Changing a nanobody against Rab-34, step by step

The target was Ras-related protein Rab-34: MNILAPVRRDRVLAELPQCLKKEAALHVRKDFHPRVTCACQEHRTGTVGFKISKVIVVGDLSVGKTCLINRFCKDTFDKNYKATIGVDFEMERFEVLGVPFSLQLWDTAGQERFKCIASTYYRGAQAIIIVFNLNDVASLEHTKQWLTDALKENDPSNVLLFLVGSKKDLSTPAQYSLMEKDALKVAQEIKAEYWAVSSLTGENVREFFFRVAALTFEANVLADVEKSGARHIADVVRINSDDKNLYLTASKKKATCCP

The starting nanobody, numbered sequentially like the target: QVQLVESGGGLVQAGGSLRLSCAASGSIDSILLAGWYRQAPGKQRELVATIYISGDTEYADSVKGRFTISRDNAKNTVYLQMNSLKPEDTAVYYCRHYAFVGYRVKEYWGQGTQVTVSS

Folding the sequences together gives this model.
Amino acid sequence: MNILAPVRRDRVLAELPQCLKKEAALHVRKDFHPRVTCACQEHRTGTVGFKISKVIVVGDLSVGKTCLINRFCKDTFDKNYKATIGVDFEMERFEVLGVPFSLQLWDTAGQERFKCIASTYYRGAQAIIIVFNLNDVASLEHTKQWLTDALKENDPSNVLLFLVGSKKDLSTPAQYSLMEKDALKVAQEIKAEYWAVSSLTGENVREFFFRVAALTFEANVLADVEKSGARHIADVVRINSDDKNLYLTASKKKATCCP
Amino acid sequence: QVQLVESGGGLVQAGGSLRLSCAASGSIDSILLAGWYRQAPGKQRELVATIYISGDTEYADSVKGRFTISRDNAKNTVYLQMNSLKPEDTAVYYCRHYAFVGYRVKEYWGQGTQVTVSS
Repeated sequence: MNILAPVRRDRVLAELPQCLKKEAALHVRKDFHPRVTCACQEHRTGTVGFKISKVIVVGDLSVGKTCLINRFCKDTFDKNYKATIGVDFEMERFEVLGVPFSLQLWDTAGQERFKCIASTYYRGAQAIIIVFNLNDVASLEHTKQWLTDALKENDPSNVLLFLVGSKKDLSTPAQYSLMEKDALKVAQEIKAEYWAVSSLTGENVREFFFRVAALTFEANVLADVEKSGARHIADVVRINSDDKNLYLTASKKKATCCP
Repeated sequence: QVQLVESGGGLVQAGGSLRLSCAASGSIDSILLAGWYRQAPGKQRELVATIYISGDTEYADSVKGRFTISRDNAKNTVYLQMNSLKPEDTAVYYCRHYAFVGYRVKEYWGQGTQVTVSS
């Protein structure tokens, strides 16, 4: 008997949500990578089953990280749940290309005020969301240090980067245009995808997190597919198997769907 | 494709100084972070120094205060200034970059440069 509730209909994704600005986007494709689509269609064994992507949210204390997360997660919001476990994160369920997927959003929970953020907060992140305040130039200037601190605990080659300007509702069009120019330069320098959002109005918040979910899912599946390929080469010289990737490897070898 | 080329190694007396350089041969957009590693005969490769995109640096305890890592972003080049050299600093020194090619981060290693410190 399945004890999990159905995923919300707006959380069922069949194609990649669009980026906000092509000038600072990880890519502009509308469709998932063909190898991801192929792997998801081979679900009869369940080898592309539950996927979880850890996403950490960093930035200065005053940029509204918690408000951003709560605005997206408002249907499941519990104002007290974070205090009871000592670690602030939200789990958001999706179904992507027919595969159950969870986005695990980690908030620093104000640890930055103590100038000491636990290394376990950073470890295993598949994406880093660096938040700055669109009305606070200093918060934009601090983004490289936030990136650096997060990278000390992660393999840089496996992490997706997002630069998010918060509190868009507080900017006049002219103020926003000027700040956007500077933010795009920073995003391009650190190779992050740029977004501007308002937690107050909800502007771009859903679109942003849907984009994060889709991209981290794709990266997660691609990593599994590439690991299976490398494992086949290694299997020529050894017998022992590793982790849950065995099912994907076996299914991949016999799959007929993708080139 | 992209190769890292170390230079500046050689023979030096104890107490002397050397400056290592690591330049990319090929097209990379920028360096996200870079490090110097060393491997002495019969030992495992160890991290010596790291420099991040923010300018933050980290050093192994054995070289703190004597070695300085720096970078020139315009040239995509990373340096290691080694002062007060000791015979135990004798090793092959390798540079490693994590660098952007487009929106992808790729890892590159140099072939190494010998540093020999005589007593």

All structures and binding effects here are computed predictions, and none has been tested by experiment.

Step 1. Y52D/Y98E changed two binder tyrosines: Tyr52 in CDR2, which lay against the target's helical Thr148 and Lys152, and Tyr98 in CDR3, which touched its loop residue Pro156. The pair was a large loss for predicted binding, so the starting design remained the running best. The variant could not be placed reliably. Small acids probably replaced the rings poorly, though neither change could be blamed individually.

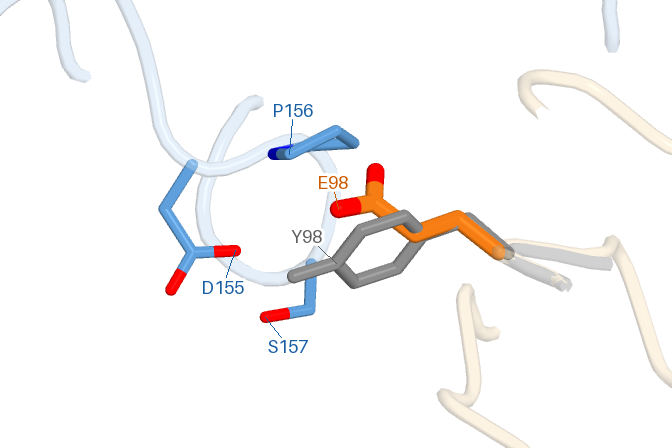
Y98E overlaid on the earlier pose near target Asp155, Pro156 and Ser157, with the old side chain gray, the new one orange and target residues blue. The close-ups each come from a single predicted structure, whose polar contacts are dashed; the discussion ignores those that don't recur across predictions.

Step 2. F100L replaced the CDR3 phenylalanine resting on the target's Ile190 and Lys191. The model indicated greatly impaired binding, with no dependable docking position. Leucine is also hydrophobic, so the ring's reach and flat face may have mattered.

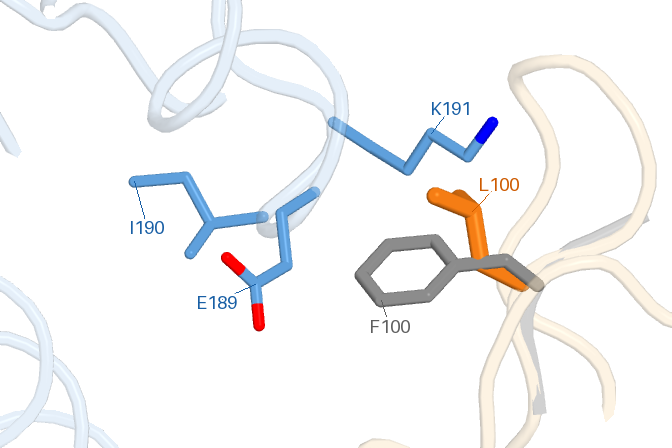
F100L overlaid on the earlier pose near target Ile190 and Lys191.

Step 3. L32P altered the CDR1 leucine that touched the target's Leu151. When introduced, it sharply weakened predicted binding and left the binder's placement uncertain. Proline could have both shortened a hydrophobic contact and constrained the loop's backbone.

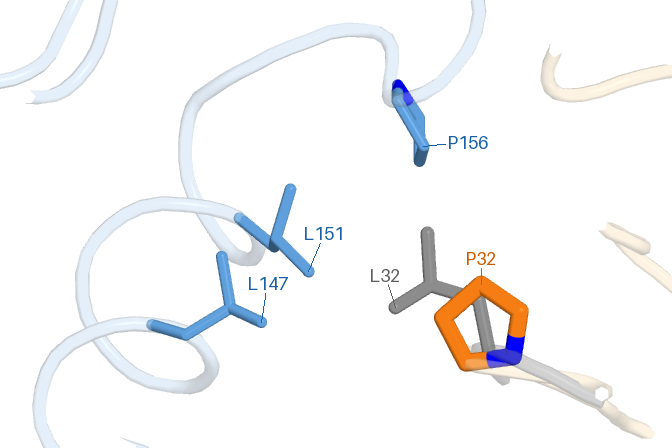
L32P overlaid on the earlier pose near target Leu147, Leu151 and Pro156.

Step 4. D29Q/Y52H changed CDR1's Asp29, which formed a salt bridge with the target's Lys191, along with Tyr52 on Thr148 and Lys152. The binder's modelled grip was thereby loosened a great deal. No credible complex emerged, and either the missing charge or the smaller ring could have contributed.

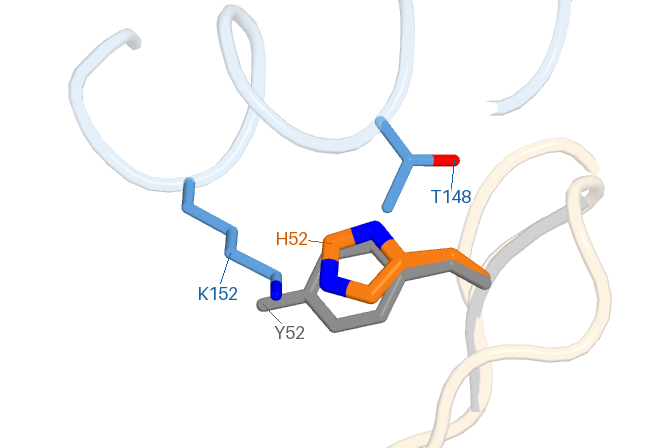
Y52H overlaid on the earlier pose near target Thr148 and Lys152.

Step 5. Y98L put leucine in place of the binder's tyrosine on target Pro156. The predicted binding call was a loss, and the binding mode was unresolved. Aromatic rings often sit well against proline, an arrangement leucine may have failed to imitate.

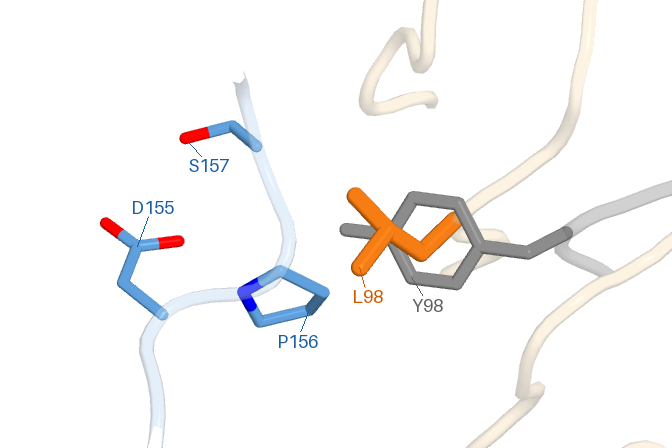
Y98L beside target Asp155, Pro156 and Ser157.

Step 6. D29N swapped the binder's acid facing target Lys191 for a similarly sized neutral amide. It was a loss for computed binding, without a trustworthy structure to inspect. Since the shape hardly changed, the charge was probably useful in this design.

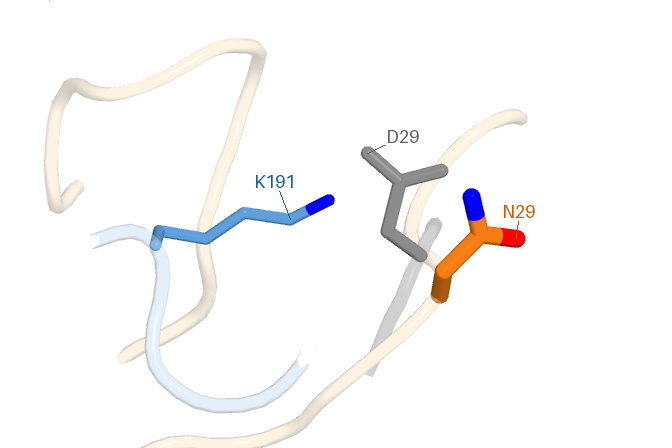
D29N beside target Lys191.

Step 7. L32F/Y52K changed the binder's leucine on target Leu151 and its tyrosine on Thr148 and Lys152. Model output showed heavily impaired binding and no convincing orientation. Phenylalanine may have crowded its site, or the new lysine may have repelled Lys152, but the pair could not separate these explanations.

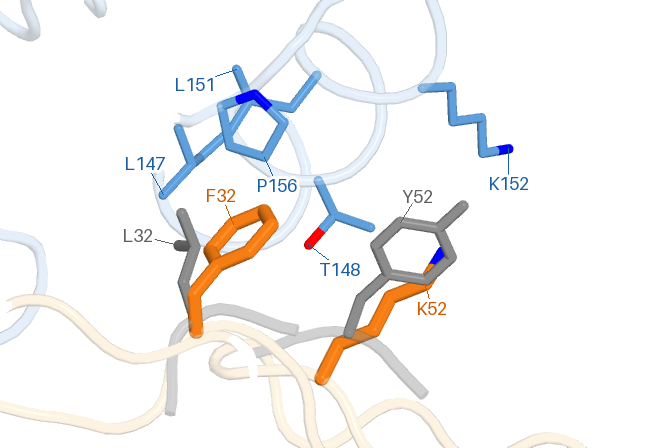
L32F/Y52K near target Leu147, Thr148, Leu151, Lys152 and Pro156.

Step 8. F100D placed an acid where the binder's ring met target Ile190 and Lys191. Once introduced, it was predicted to impair binding severely, and the model found no reliable fit. Any attraction to Lys191 apparently could not make up for the missing ring.

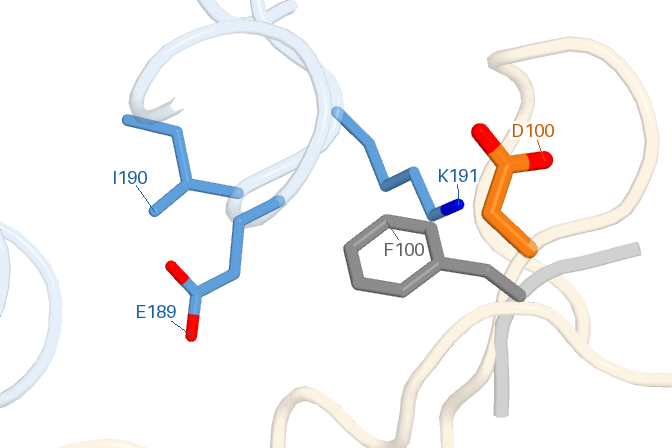
F100D beside target Glu189, Ile190 and Lys191.

Step 9. L33D altered a CDR1 leucine that leaned on the target's Pro156. The expected grip became much looser, with the docking in doubt. Proline offers a nonpolar surface and no charge partner, which probably suited leucine better than aspartate.

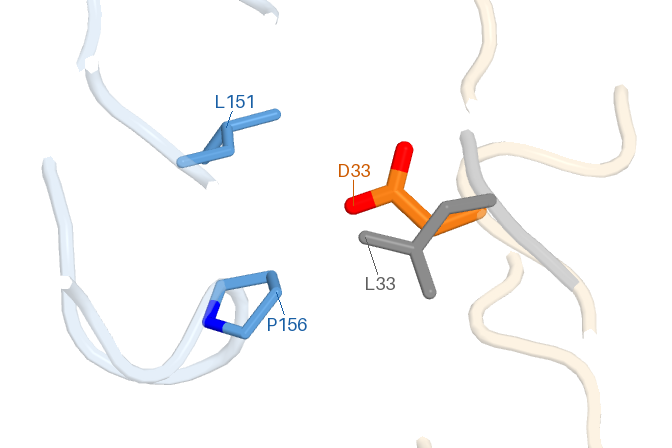
L33D overlaid on the earlier pose near target Leu151 and Pro156.

Step 10. S54N/V105W changed CDR2's Ser54, which touched target Lys144, Gln145 and Thr148 and hydrogen-bonded to the last, and CDR3's Val105, which touched Pro156 and Ser157. The computed call was a gain, and both changes entered the running best. Asn54 hydrogen-bonded to both Gln145 and Thr148, while Trp105 spanned Pro156 and Lys191, leaving Ser157. Elsewhere, the binder's Tyr98 reached Asp155, Phe100 lost Ile190, and Tyr103 lost Ala25. The added hydrogen bond, the broad ring or both could have helped.

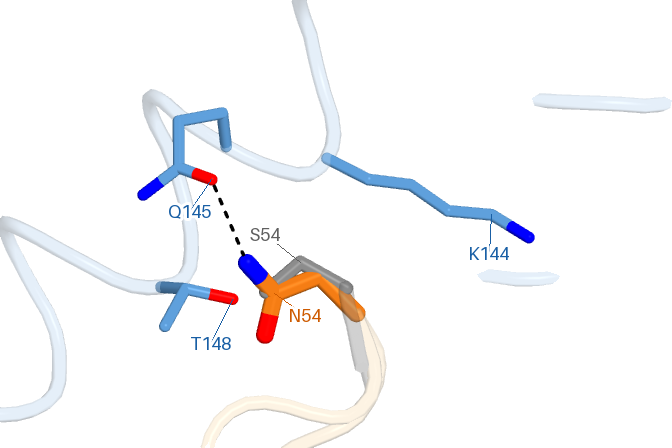
S54N beside target Lys144, Gln145 and Thr148.

Step 11. Y52D came alone this time, replacing a binder ring that now touched target Leu151 as well as Thr148 and Lys152. It was a large loss for modelled binding, and no clear complex was predicted. Covering this helix face seemed more valuable than offering Lys152 another acid.

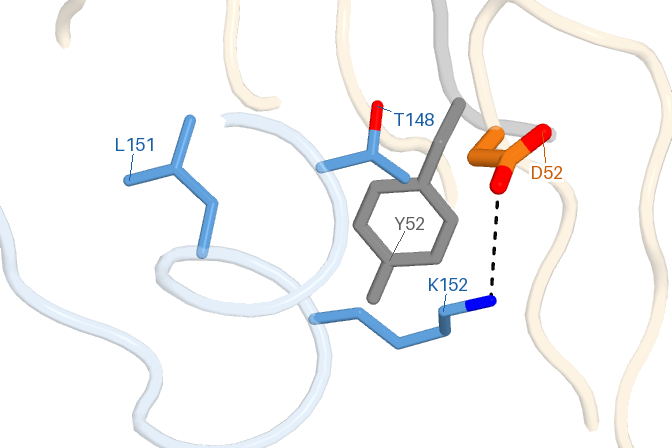
Y52D beside target Thr148, Leu151 and Lys152.

Step 12. L33D/Y98W changed two binder residues on target Pro156, with Tyr98 now also hydrogen-bonding to Asp155. The model reported impaired binding. The binder shifted: Asp33 made no consistent contact, Trp98 kept only Pro156, and the salt bridge from binder Asp56 to target Lys152 disappeared. L33D had already fared badly in the starting design, so the tryptophan's own effect remained unclear.

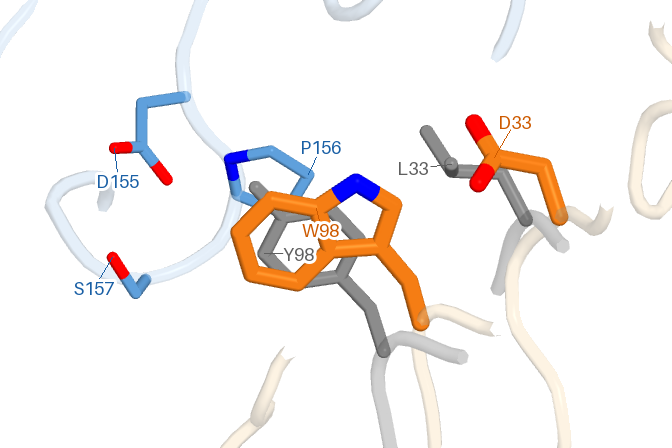
Y98W, in the L33D/Y98W variant, beside target Asp155, Pro156 and Ser157.

Step 13. Y52W enlarged the binder's ring on target Thr148, Leu151 and Lys152. When introduced, it impaired predicted binding. Trp52 touched the same residues, but the binder's Leu33 lost Pro156 and its Tyr98 no longer lay against Asp155. The added bulk may have nudged the binder away from that loop.

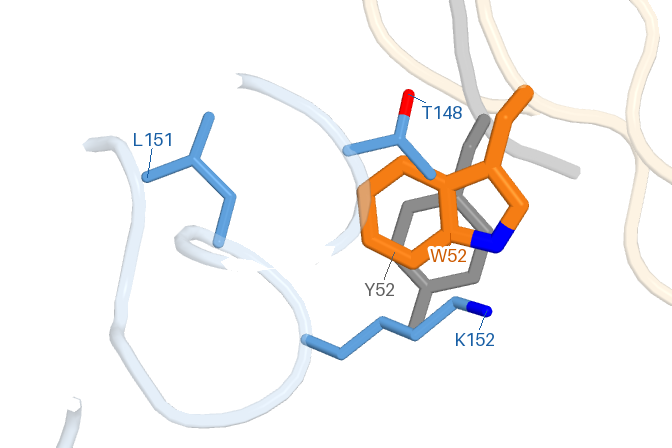
Y52W beside target Thr148, Leu151 and Lys152.

Step 14. Y52T put a short, branched side chain in place of the same tyrosine on Thr148, Leu151 and Lys152. The computed grip was greatly loosened, and the binder had no well-defined position. Threonine retained a hydroxyl but presumably could not cover the same surface.

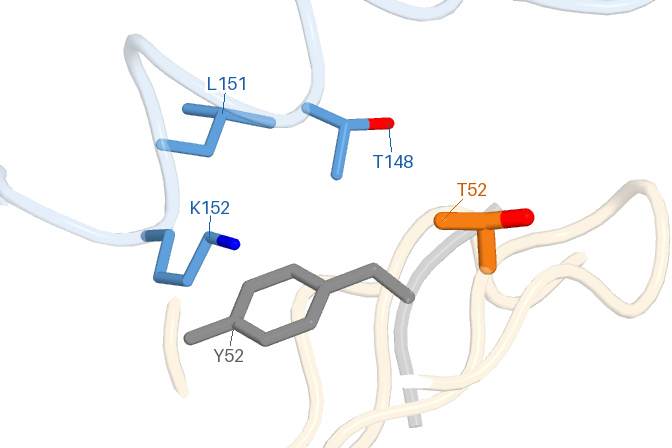
Y52T beside target Thr148, Leu151 and Lys152.

Step 15. D56E lengthened a CDR2 acid that touched target Thr148 and formed a salt bridge with Lys152, close to the like-charged Asp149. The predicted call was a gain, and the change joined the running best. Glu56 kept all these relationships and hydrogen-bonded to Gln145, restoring a bond that Asp56 had made in the starting design. The extra carbon probably helped it reach both polar partners.

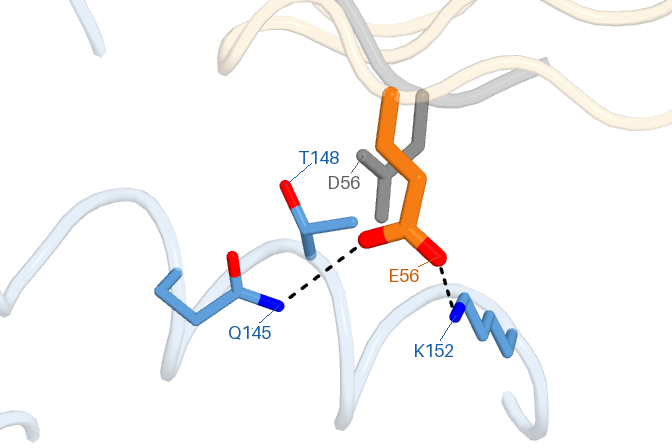
D56E beside target Gln145, Thr148 and Lys152.

Step 16. N54Y replaced the binder's asparagine that touched target Lys144 and hydrogen-bonded to Gln145 and Thr148. It was a gain for predicted binding and was carried forward. Tyr54 gave up those bonds but stayed on Lys144 and reached Glu189 and Ile190, hydrogen-bonding to Glu189. Bridging two helical stretches with a large ring apparently outweighed the local bonds.

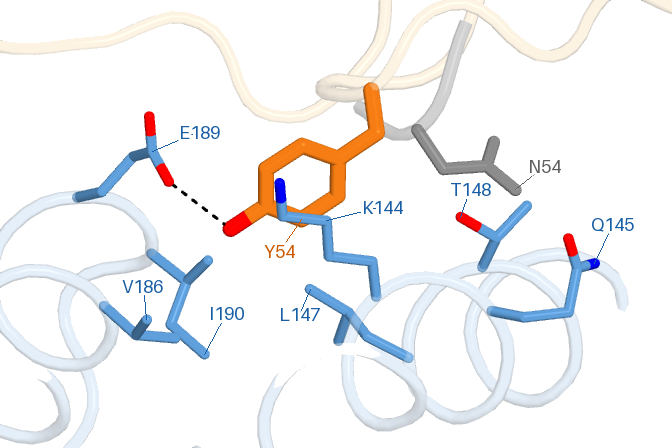
N54Y among target Lys144, Gln145, Thr148, Glu189 and Ile190.

Step 17. F100Y added a hydroxyl to the binder's ring, which by now touched only target Lys191. Model output indicated much poorer binding, so Phe100 stayed. Tyr100 still touched Lys191, and the binder's Trp105 even gained Ile190. These contacts did not explain the drop.

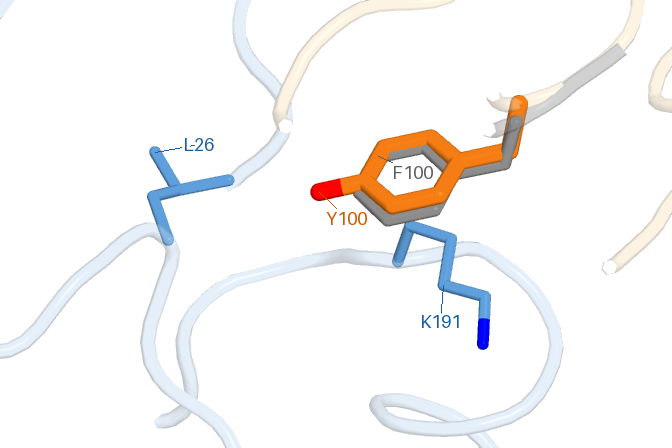
F100Y beside target Leu26 and Lys191.

The best design overall came from step 16 and differed from the start by S54Y/D56E/V105W. Its predicted binding was far better, and its interface was modelled with confidence.

Its sequence was: QVQLVESGGGLVQAGGSLRLSCAASGSIDSILLAGWYRQAPGKQRELVATIYIYGETEYADSVKGRFTISRDNAKNTVYLQMNSLKPEDTAVYYCRHYAFVGYRWKEYWGQGTQVTVSS

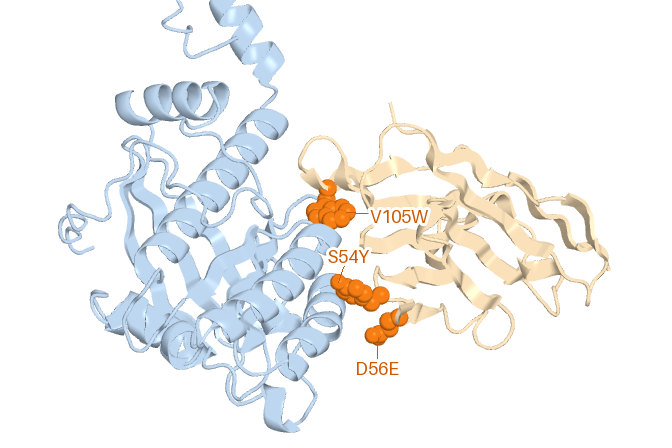
The final complex, with the target pale blue, the binder pale orange and the changed side chains as orange spheres.

Along the target's helix from Lys144 to Lys152, the predictions favored rings flanked by acids. The binder's Tyr52 covered Thr148, Leu151 and Lys152, and both smaller and larger replacements fared worse. Tyr54 reached across to Glu189 and Ile190. Glu56 linked Gln145 and Lys152, while Glu58, never varied, also formed a salt bridge with Lys152.

Around the target's Pro156, the predictions favored nonpolar surfaces: the binder's Leu32, Leu33, Tyr98 and Trp105, with Tyr98 also hydrogen-bonding to Asp155. Trp105 arrived in a pair, so its individual benefit was unknown. At target Lys191, they favored phenylalanine at binder position 100 and aspartate at 29, although Asp29 touched the lysine without a salt bridge in the final model. That model also showed untested contacts from binder Ser30 to the Glu189 backbone and from Arg104 to Glu226.

The predictions argued against acids at binder positions 33, 52 and 100, proline at 32, a neutral amide at 29 and leucine at 98. Even the close substitutes leucine and tyrosine were disfavored at 100. They favored keeping that core and extending the binder's reach at positions 54 and 56.